# Mutating a minibinder against an HTH marR-type domain-containing protein

The target was an HTH marR-type domain-containing protein.

Target sequence: MPITLERYGLYMQTALGDGEDGRRELELALGERINALVSATRALSERSAAHFHAELQPAAFHIARWLYAFGPARPSVIAEAVGMDRSSTSTLIAKMRSLGLLDSSPAPDDRRSIIVQLSEQGRQRVAATLQERGKEFYTRTQDWSNDDLARLTELLGRLTSDRFI

Starting binder: MTKEEQKKARKLMKELREKFAKAQLEKMSAEEAHKEMQKIFQEAMKDPDFRKFQPYMHKSGFFDYFFYREPYLAEKNKQ

Folding the sequences together gives this model.
Amino acid sequence: MPITLERYGLYMQTALGDGEDGRRELELALGERINALVSATRALSERSAAHFHAELQPAAFHIARWLYAFGPARPSVIAEAVGMDRSSTSTLIAKMRSLGLLDSSPAPDDRRSIIVQLSEQGRQRVAATLQERGKEFYTRTQDWSNDDLARLTELLGRLTSDRFI
Amino acid sequence: MTKEEQKKARKLMKELREKFAKAQLEKMSAEEAHKEMQKIFQEAMKDPDFRKFQPYMHKSGFFDYFFYREPYLAEKNKQ
Repeated sequence: MPITLERYGLYMQTALGDGEDGRRELELALGERINALVSATRALSERSAAHFHAELQPAAFHIARWLYAFGPARPSVIAEAVGMDRSSTSTLIAKMRSLGLLDSSPAPDDRRSIIVQLSEQGRQRVAATLQERGKEFYTRTQDWSNDDLARLTELLGRLTSDRFI
Repeated sequence: MTKEEQKKARKLMKELREKFAKAQLEKMSAEEAHKEMQKIFQEAMKDPDFRKFQPYMHKSGFFDYFFYREPYLAEKNKQ
């Protein structure tokens, strides 16, 4: 006869002592959920980069997203923001310009410097990609109560307080 | 990051959320909201601590959540 779930639970509680078996199981279950969340977030990021542009490396989407949020900037600022060296950043910016996704202009106070910005096509591509991600995000939580949303937010904040290092 | 740096980052993120809440972006056109959000982010870049933390927050996709809301509100308001 196979061991029932109830009988197995009783065995574990007795072997591990009162109060700790239940907590250990919850800690393991939480770990599983965190791993699933990380995997889902990674997969979503990959799909979003491909949705933005199928032919460009994912760093192109990171450049475009940054310009969408922060506005026009010098290539050196962009390189820092996406964690790329200046040479690779310049090459990718040039590729994106040739595809009509970015524009550049001389800096107002420094005629030898350029300012890079999204073209209208580039802006529209970022907006469409972010709209798709936003719709998916809100669809997953649209039926949640405000209490559940606030509670999860608080608990995640407590969990990650030291994790932004 | 040190414990002090983490505390600064959390404070800056809270201030950012409060600025967005005060801007009443849901009452703007999509173009107006986008420009207003850029202004808020550009002002935040004036703080050296924000500049230090910004690449990590951008790489993780944190700032993208600020741009998800307007399409949702526009869809909701069509009714």

All structures and outcomes below are computed predictions, and none was verified by experiment.

## Round 1

Following p.Phe41Leu/p.Gln42Ile, the binder was predicted to bind more weakly than the baseline, the starting design. Both positions lay in binder helix 2. Leu41 still rested against target Ala69 and Phe70, as the larger phenylalanine had. Gln42 had hydrogen-bonded to the backbone of target Phe70, whereas Ile42, with no polar side-chain atoms, only grazed that residue. The lost bond may have mattered, although the two mutations could not be separated.

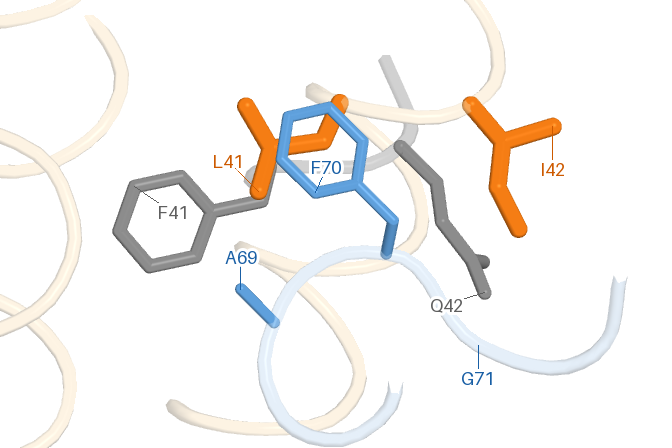
Close-up of p.Phe41Leu/p.Gln42Ile by target Ala69, Phe70 and Gly71, with old side chains in gray, new ones in orange and target residues in blue. Throughout, dashed lines are the polar contacts of just the one model drawn; the text follows the consensus of the predictions, so the two can differ.

## Round 2

For p.Gln6Tyr/p.Gln54Lys, the predicted consequence for complex formation was a large loss. In the baseline, Gln6 of binder helix 1 touched target Asp162, while Gln54 of helix 3 hydrogen-bonded to target Trp66 and lay against Trp66 and Phe70. The mutant could not be placed reliably on the target, so there were no new contacts to interpret. A long, charged lysine may have suited that aromatic patch poorly, but the bulky tyrosine could also have been responsible.

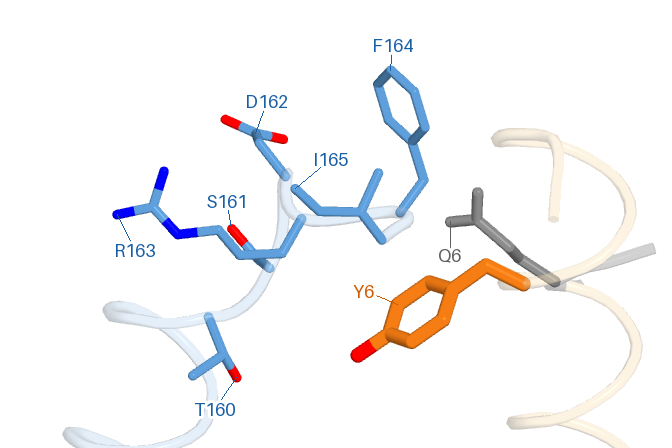
The p.Gln6Tyr site with target residues Thr160 through Ile165.

## Round 3

If tested, p.Phe50Leu/p.Arg69Tyr would be expected to come out far behind the baseline. In binder helix 4, Tyr69 settled against target Tyr138, which the arginine had only brushed. In helix 3, however, Leu50 lost the contact that Phe50 had made with target Phe70, and binder Gln38 and His58 each lost a hydrogen bond to the target backbone. Leucine was probably too short to stand in for the ring, though its effect was not isolated.

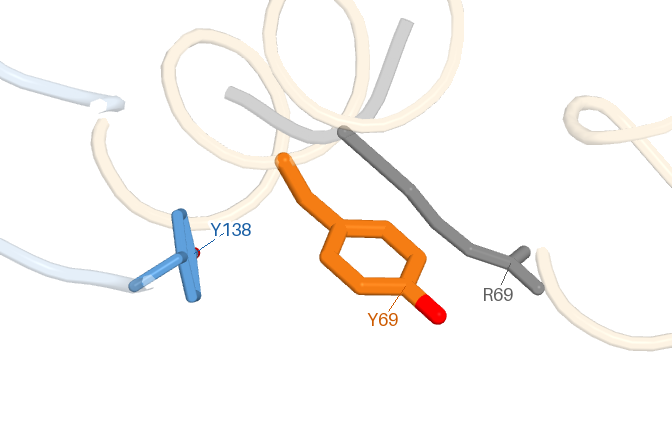
The p.Arg69Tyr site beside target Tyr138.

## Round 4

With p.Phe41Tyr/p.Gly61Lys, modelled binding was much weaker, and no dependable arrangement of the complex emerged. Binder Phe41 had lain against target Ala69 and Phe70, a nonpolar spot where an added hydroxyl might have lacked a partner. Binder Gly61 had sat in a loop at the fringe of target Arg65, so lysine could have both restricted the loop and brought like charges together. Neither explanation could be confirmed.

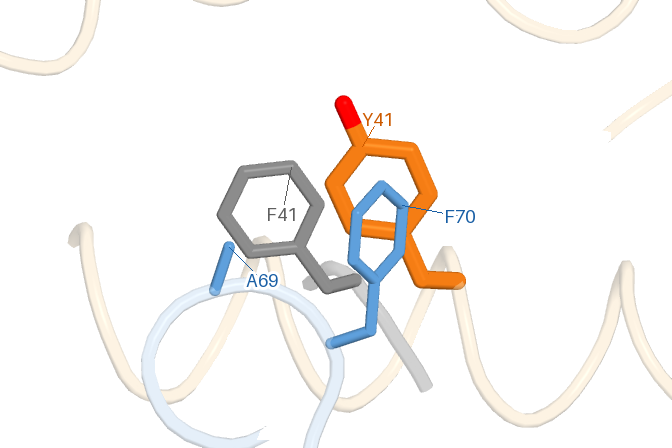
The p.Phe41Tyr site with target Ala69 and Phe70.

## Round 5

The pair p.Asp64Ala/p.Tyr68Ser brought a predicted loss in complex formation. In binder helix 4, Asp64 had formed salt bridges with target Arg65 and Arg133; alanine merely touched Arg133. Binder Tyr68 had spread over target Leu130, Arg133, Gly134, Phe137 and Tyr138, with a hydrogen bond to Arg133. The much smaller serine bonded to the Leu130 backbone instead, and binder Tyr65 gained a backbone hydrogen bond to target Tyr138. Removing the acid from between the arginines was a plausible cause, but this round alone could not assign it.

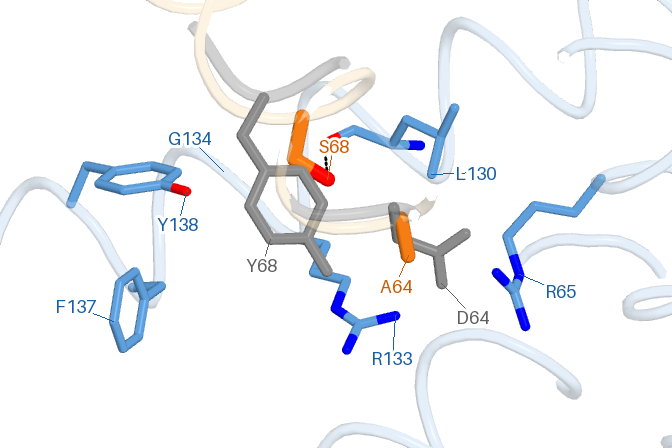
The p.Asp64Ala/p.Tyr68Ser sites with target Arg65, Leu130, Arg133, Gly134, Phe137 and Tyr138.

## Round 6

In a test, p.Gln38Arg/p.Phe67Trp would be expected to trail the baseline by a wide margin. Arg38, in binder helix 2, kept the glutamine's hydrogen bonds to the backbone of target Leu67 and Tyr68 and also reached Phe70. Trp67, in helix 4, met target Tyr68, Ala69 and Leu130 just as phenylalanine had. These contacts did not explain the drop. The larger side chains may have shifted the fit, since binder His58 lost its backbone hydrogen bond to target Arg65.

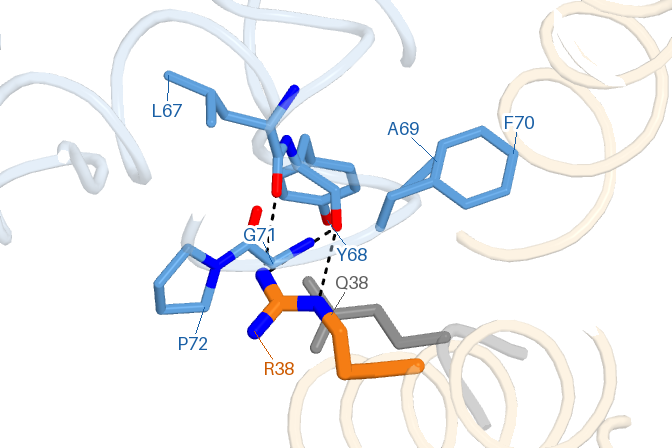
The p.Gln38Arg site with target residues Leu67 through Pro72.

## Round 7

After p.Gln42Val/p.Asp64Ile, the binder was predicted to bind far more weakly, and its position on the target was uncertain. Both mutations replaced a polar side chain with a branched hydrocarbon. Valine could not reproduce the hydrogen bond from binder Gln42 to the target Phe70 backbone, nor isoleucine the salt bridges from binder Asp64 to target Arg65 and Arg133. Either loss might have contributed.

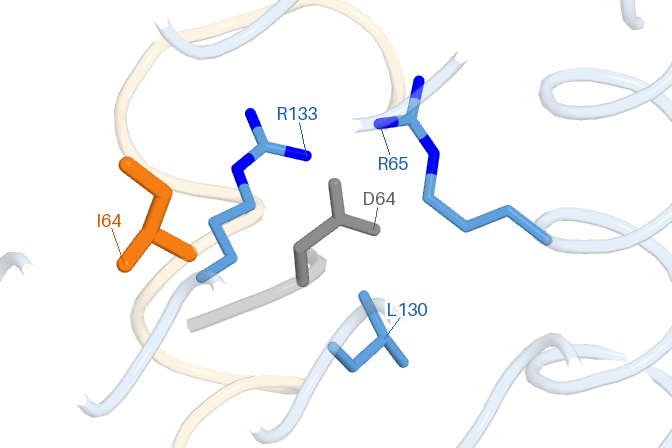
The p.Asp64Ile site with target Arg65, Leu130 and Arg133.

## Round 8

For p.Lys59Arg/p.Pro71Leu, the computed effect on complex formation was a gain. In binder helix 4, Pro71 had touched only target Gln131, while leucine also reached Ala127 and Leu130. Farther along, binder Tyr72 picked up target Lys135, and binder Glu75 met Gln131. In helix 3, Arg59 skimmed target Arg65 as lysine had, and extended lightly to Val82 and Gly83. Leucine probably offered more nonpolar surface and a more regular helix than proline, though the credit belonged to the pair. Both mutations were carried into the new baseline.

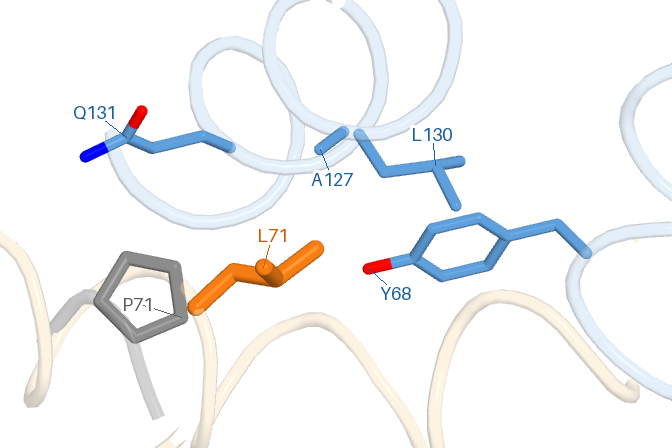
The p.Pro71Leu site with target Tyr68, Ala127, Leu130 and Gln131.

## Round 9

If tested, p.Gln42Lys/p.Phe63Tyr would be expected to fall well short of the new baseline. Binder Lys42 lost the glutamine's hydrogen bond to the target Phe70 backbone and only brushed Phe70 and Gly71. Tyr63, in binder helix 4, kept the ring contact with target Phe70 but added a hydroxyl to a nonpolar cluster. Isoleucine, valine and lysine at position 42 had now all accompanied predicted losses, suggesting that the amide mattered, although none was tried alone.

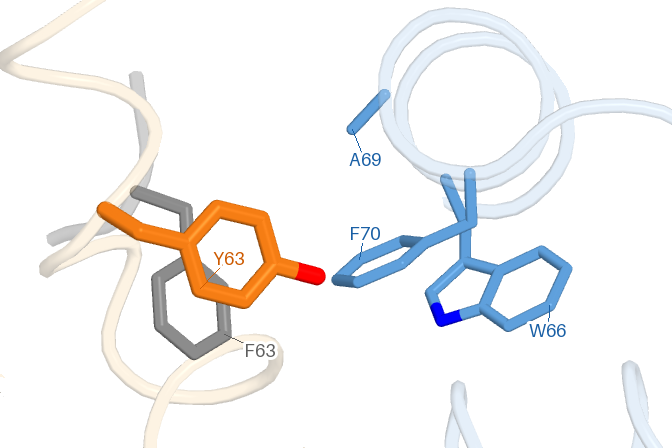
The p.Phe63Tyr site with target Trp66, Ala69 and Phe70.

## Round 10

Following p.His34Gln/p.Arg59Ser, predicted binding was much weaker. Gln34, in binder helix 2, preserved both the histidine's contact with target Tyr68 and its hydrogen bond to that residue's backbone. Ser59 gave up the arginine's light contacts with target Arg65, Val82 and Gly83, and binder Pro55 parted from target Ala81. These changes seemed modest for so large a drop, so the contacts explained it only partly.

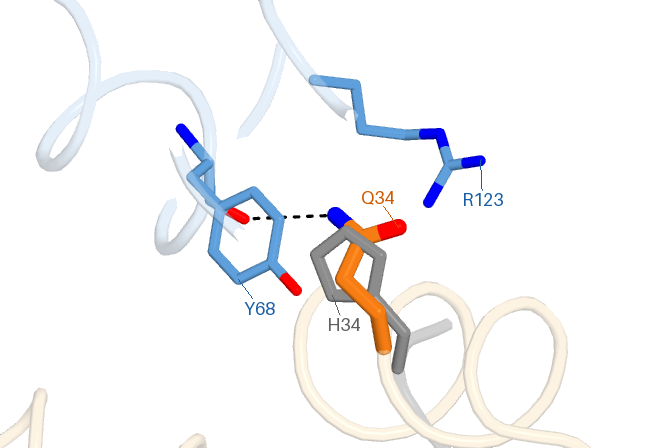
The p.His34Gln site with target Tyr68 and Arg123.

## Round 11

The modelled result of p.Arg59Ala/p.Asp64Asn was a large loss in complex formation. Binder Ala59 made no lasting contact with the target. Asn64, similar in shape to aspartate but uncharged, lost the salt bridge to target Arg65 and the contact with Leu130. Binder His58 also lost its hydrogen bonds with target His62 and Arg65. Removing both reach and charge appeared to loosen this region, in unknown proportions.

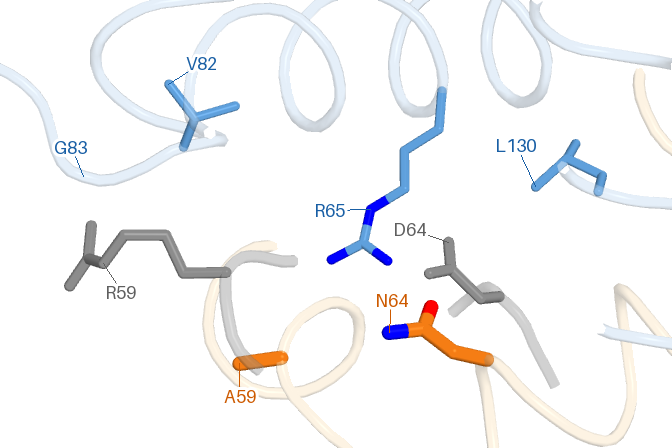
The p.Arg59Ala/p.Asp64Asn sites with target Arg65, Val82, Gly83 and Leu130.

## Round 12

Put to a test, p.Phe50Val/p.Glu75Arg would be expected to finish far below the baseline. Arg75, in binder helix 4, touched and hydrogen-bonded to target Gln131 as glutamate had, despite the reversed charge. Binder Val50, like leucine earlier, failed to hold contact with target Phe70. The missing ring was the more visible explanation, though an effect of the charge could not be excluded.

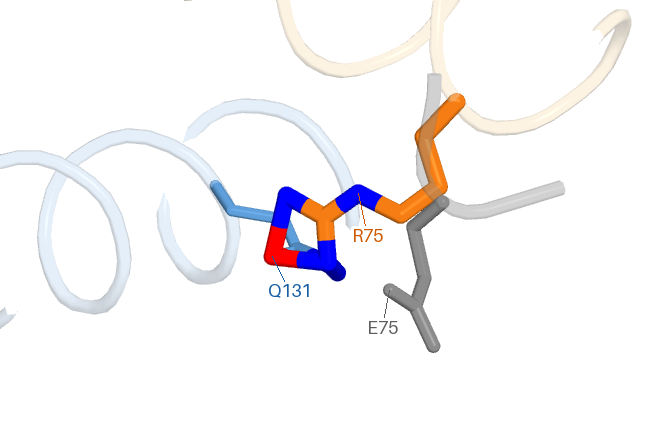
The p.Glu75Arg site beside target Gln131.

## Round 13

With p.His34Glu/p.Phe50Leu, the binder was predicted to hold the target far more weakly. Binder Glu34 gained a salt bridge to target Arg123 and hydrogen-bonded to target Tyr68 itself, in place of its backbone. Leu50 again lost target Phe70, while binder Gln42 lost its hydrogen bond there and Gln54 its contact. Every smaller side chain tried at position 50 had accompanied a large predicted loss, suggesting that Phe50 helped organize this patch.

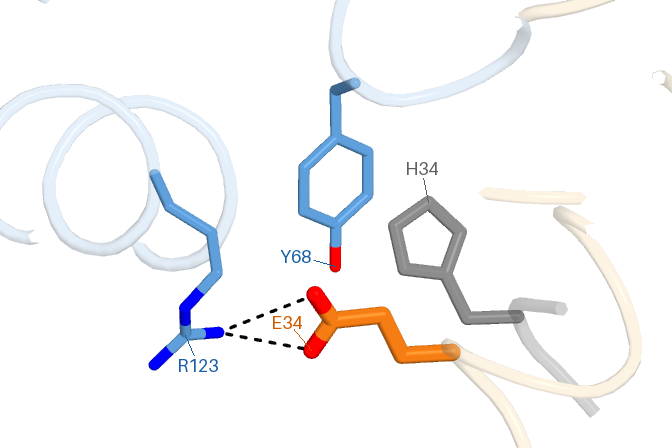
The p.His34Glu site with target Tyr68 and Arg123.

## Round 14

For p.Asp64Gly/p.Tyr68Ser, complex formation was predicted to suffer. Binder Gly64 lost the salt bridge to target Arg65 and only skimmed Arg65, Leu130 and Arg133; glycine also tends to destabilize helices. Binder Ser68 again traded the tyrosine's contacts with target Leu130, Arg133 and Gly134 for a hydrogen bond to the Leu130 backbone. As in round 5, the serine's effect was entangled with removal of the acid.

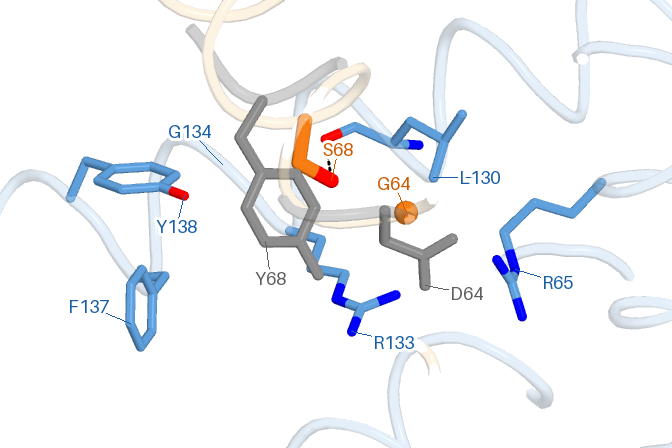
The p.Asp64Gly/p.Tyr68Ser sites with target Arg65, Leu130, Arg133, Gly134, Phe137 and Tyr138.

## Round 15

If tested, p.Gln54Ala/p.Tyr68Ser would be expected to come out ahead of the baseline. Binder Ala54 still touched target Trp66, but lost the glutamine's hydrogen bond to it and the contacts with Phe70 and Ala81. Binder Met45 and Pro55 now met Trp66, and Pro55 also reached target Glu80, so the small alanine may have allowed a closer approach. Ser68 bonded to the target Leu130 backbone and lay against Arg133, this time with binder Asp64 intact. That pointed to the missing aspartate as a likely cause in rounds 5 and 14, although it did not show that serine helped by itself. Both mutations were kept.

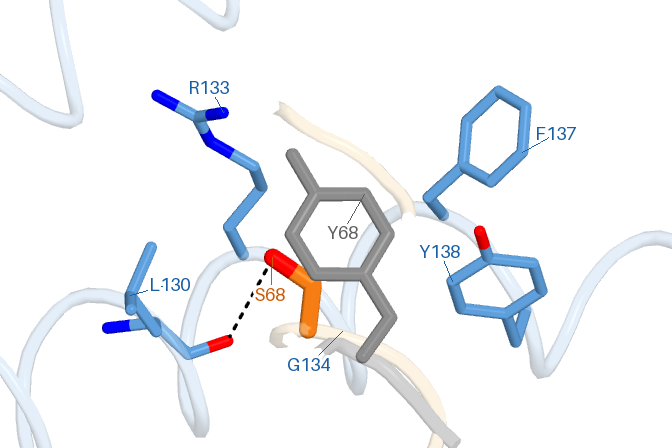
The p.Tyr68Ser site with target Leu130, Arg133, Gly134, Phe137 and Tyr138.

## The best design and what the target favored

The best design came from round 15 and carried p.Gln54Ala/p.Lys59Arg/p.Tyr68Ser/p.Pro71Leu. It had a confidently modelled interface and was predicted to bind more strongly than the starting binder.

Final binder: MTKEEQKKARKLMKELREKFAKAQLEKMSAEEAHKEMQKIFQEAMKDPDFRKFAPYMHRSGFFDYFFSRELYLAEKNKQ

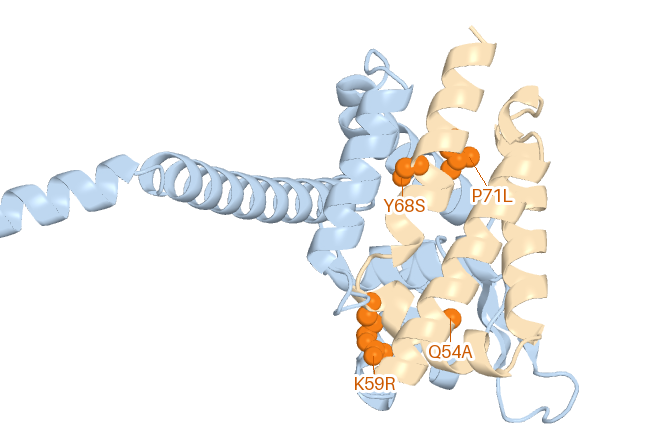
The whole final complex, with the target in pale blue, the binder in pale orange and side chains that differ from the start as orange spheres.

Because mutations came in pairs, the preferences at single positions remained inferences. The predictions favored a nonpolar cluster of binder Phe41, Met45, Phe50 and Phe63 around target Phe70, with the strongest evidence for the ring at position 50. Beside it, binder His34, Gln38 and Gln42 supplied hydrogen bonds to the backbone of target Tyr68 and Phe70. A small alanine at binder position 54 suited target Trp66, and the long Arg59 reached the target Glu80 backbone, Ala81 and Val82.

Along binder helix 4, the predictions favored an acid at position 64, facing target Arg65 and Arg133, and nonpolar Phe67 and Leu71 against target Tyr68 and Leu130. Position 68 needed no ring, as a small hydrogen-bonding serine was accommodated there.

The predictions argued against shrinking binder Phe50 or Arg59, removing the charge of Asp64, or replacing the amide of Gln42. More tentatively, they disfavored replacing binder His34, adding hydroxyls to Phe41 or Phe63, and adding bulk at positions 38 and 67.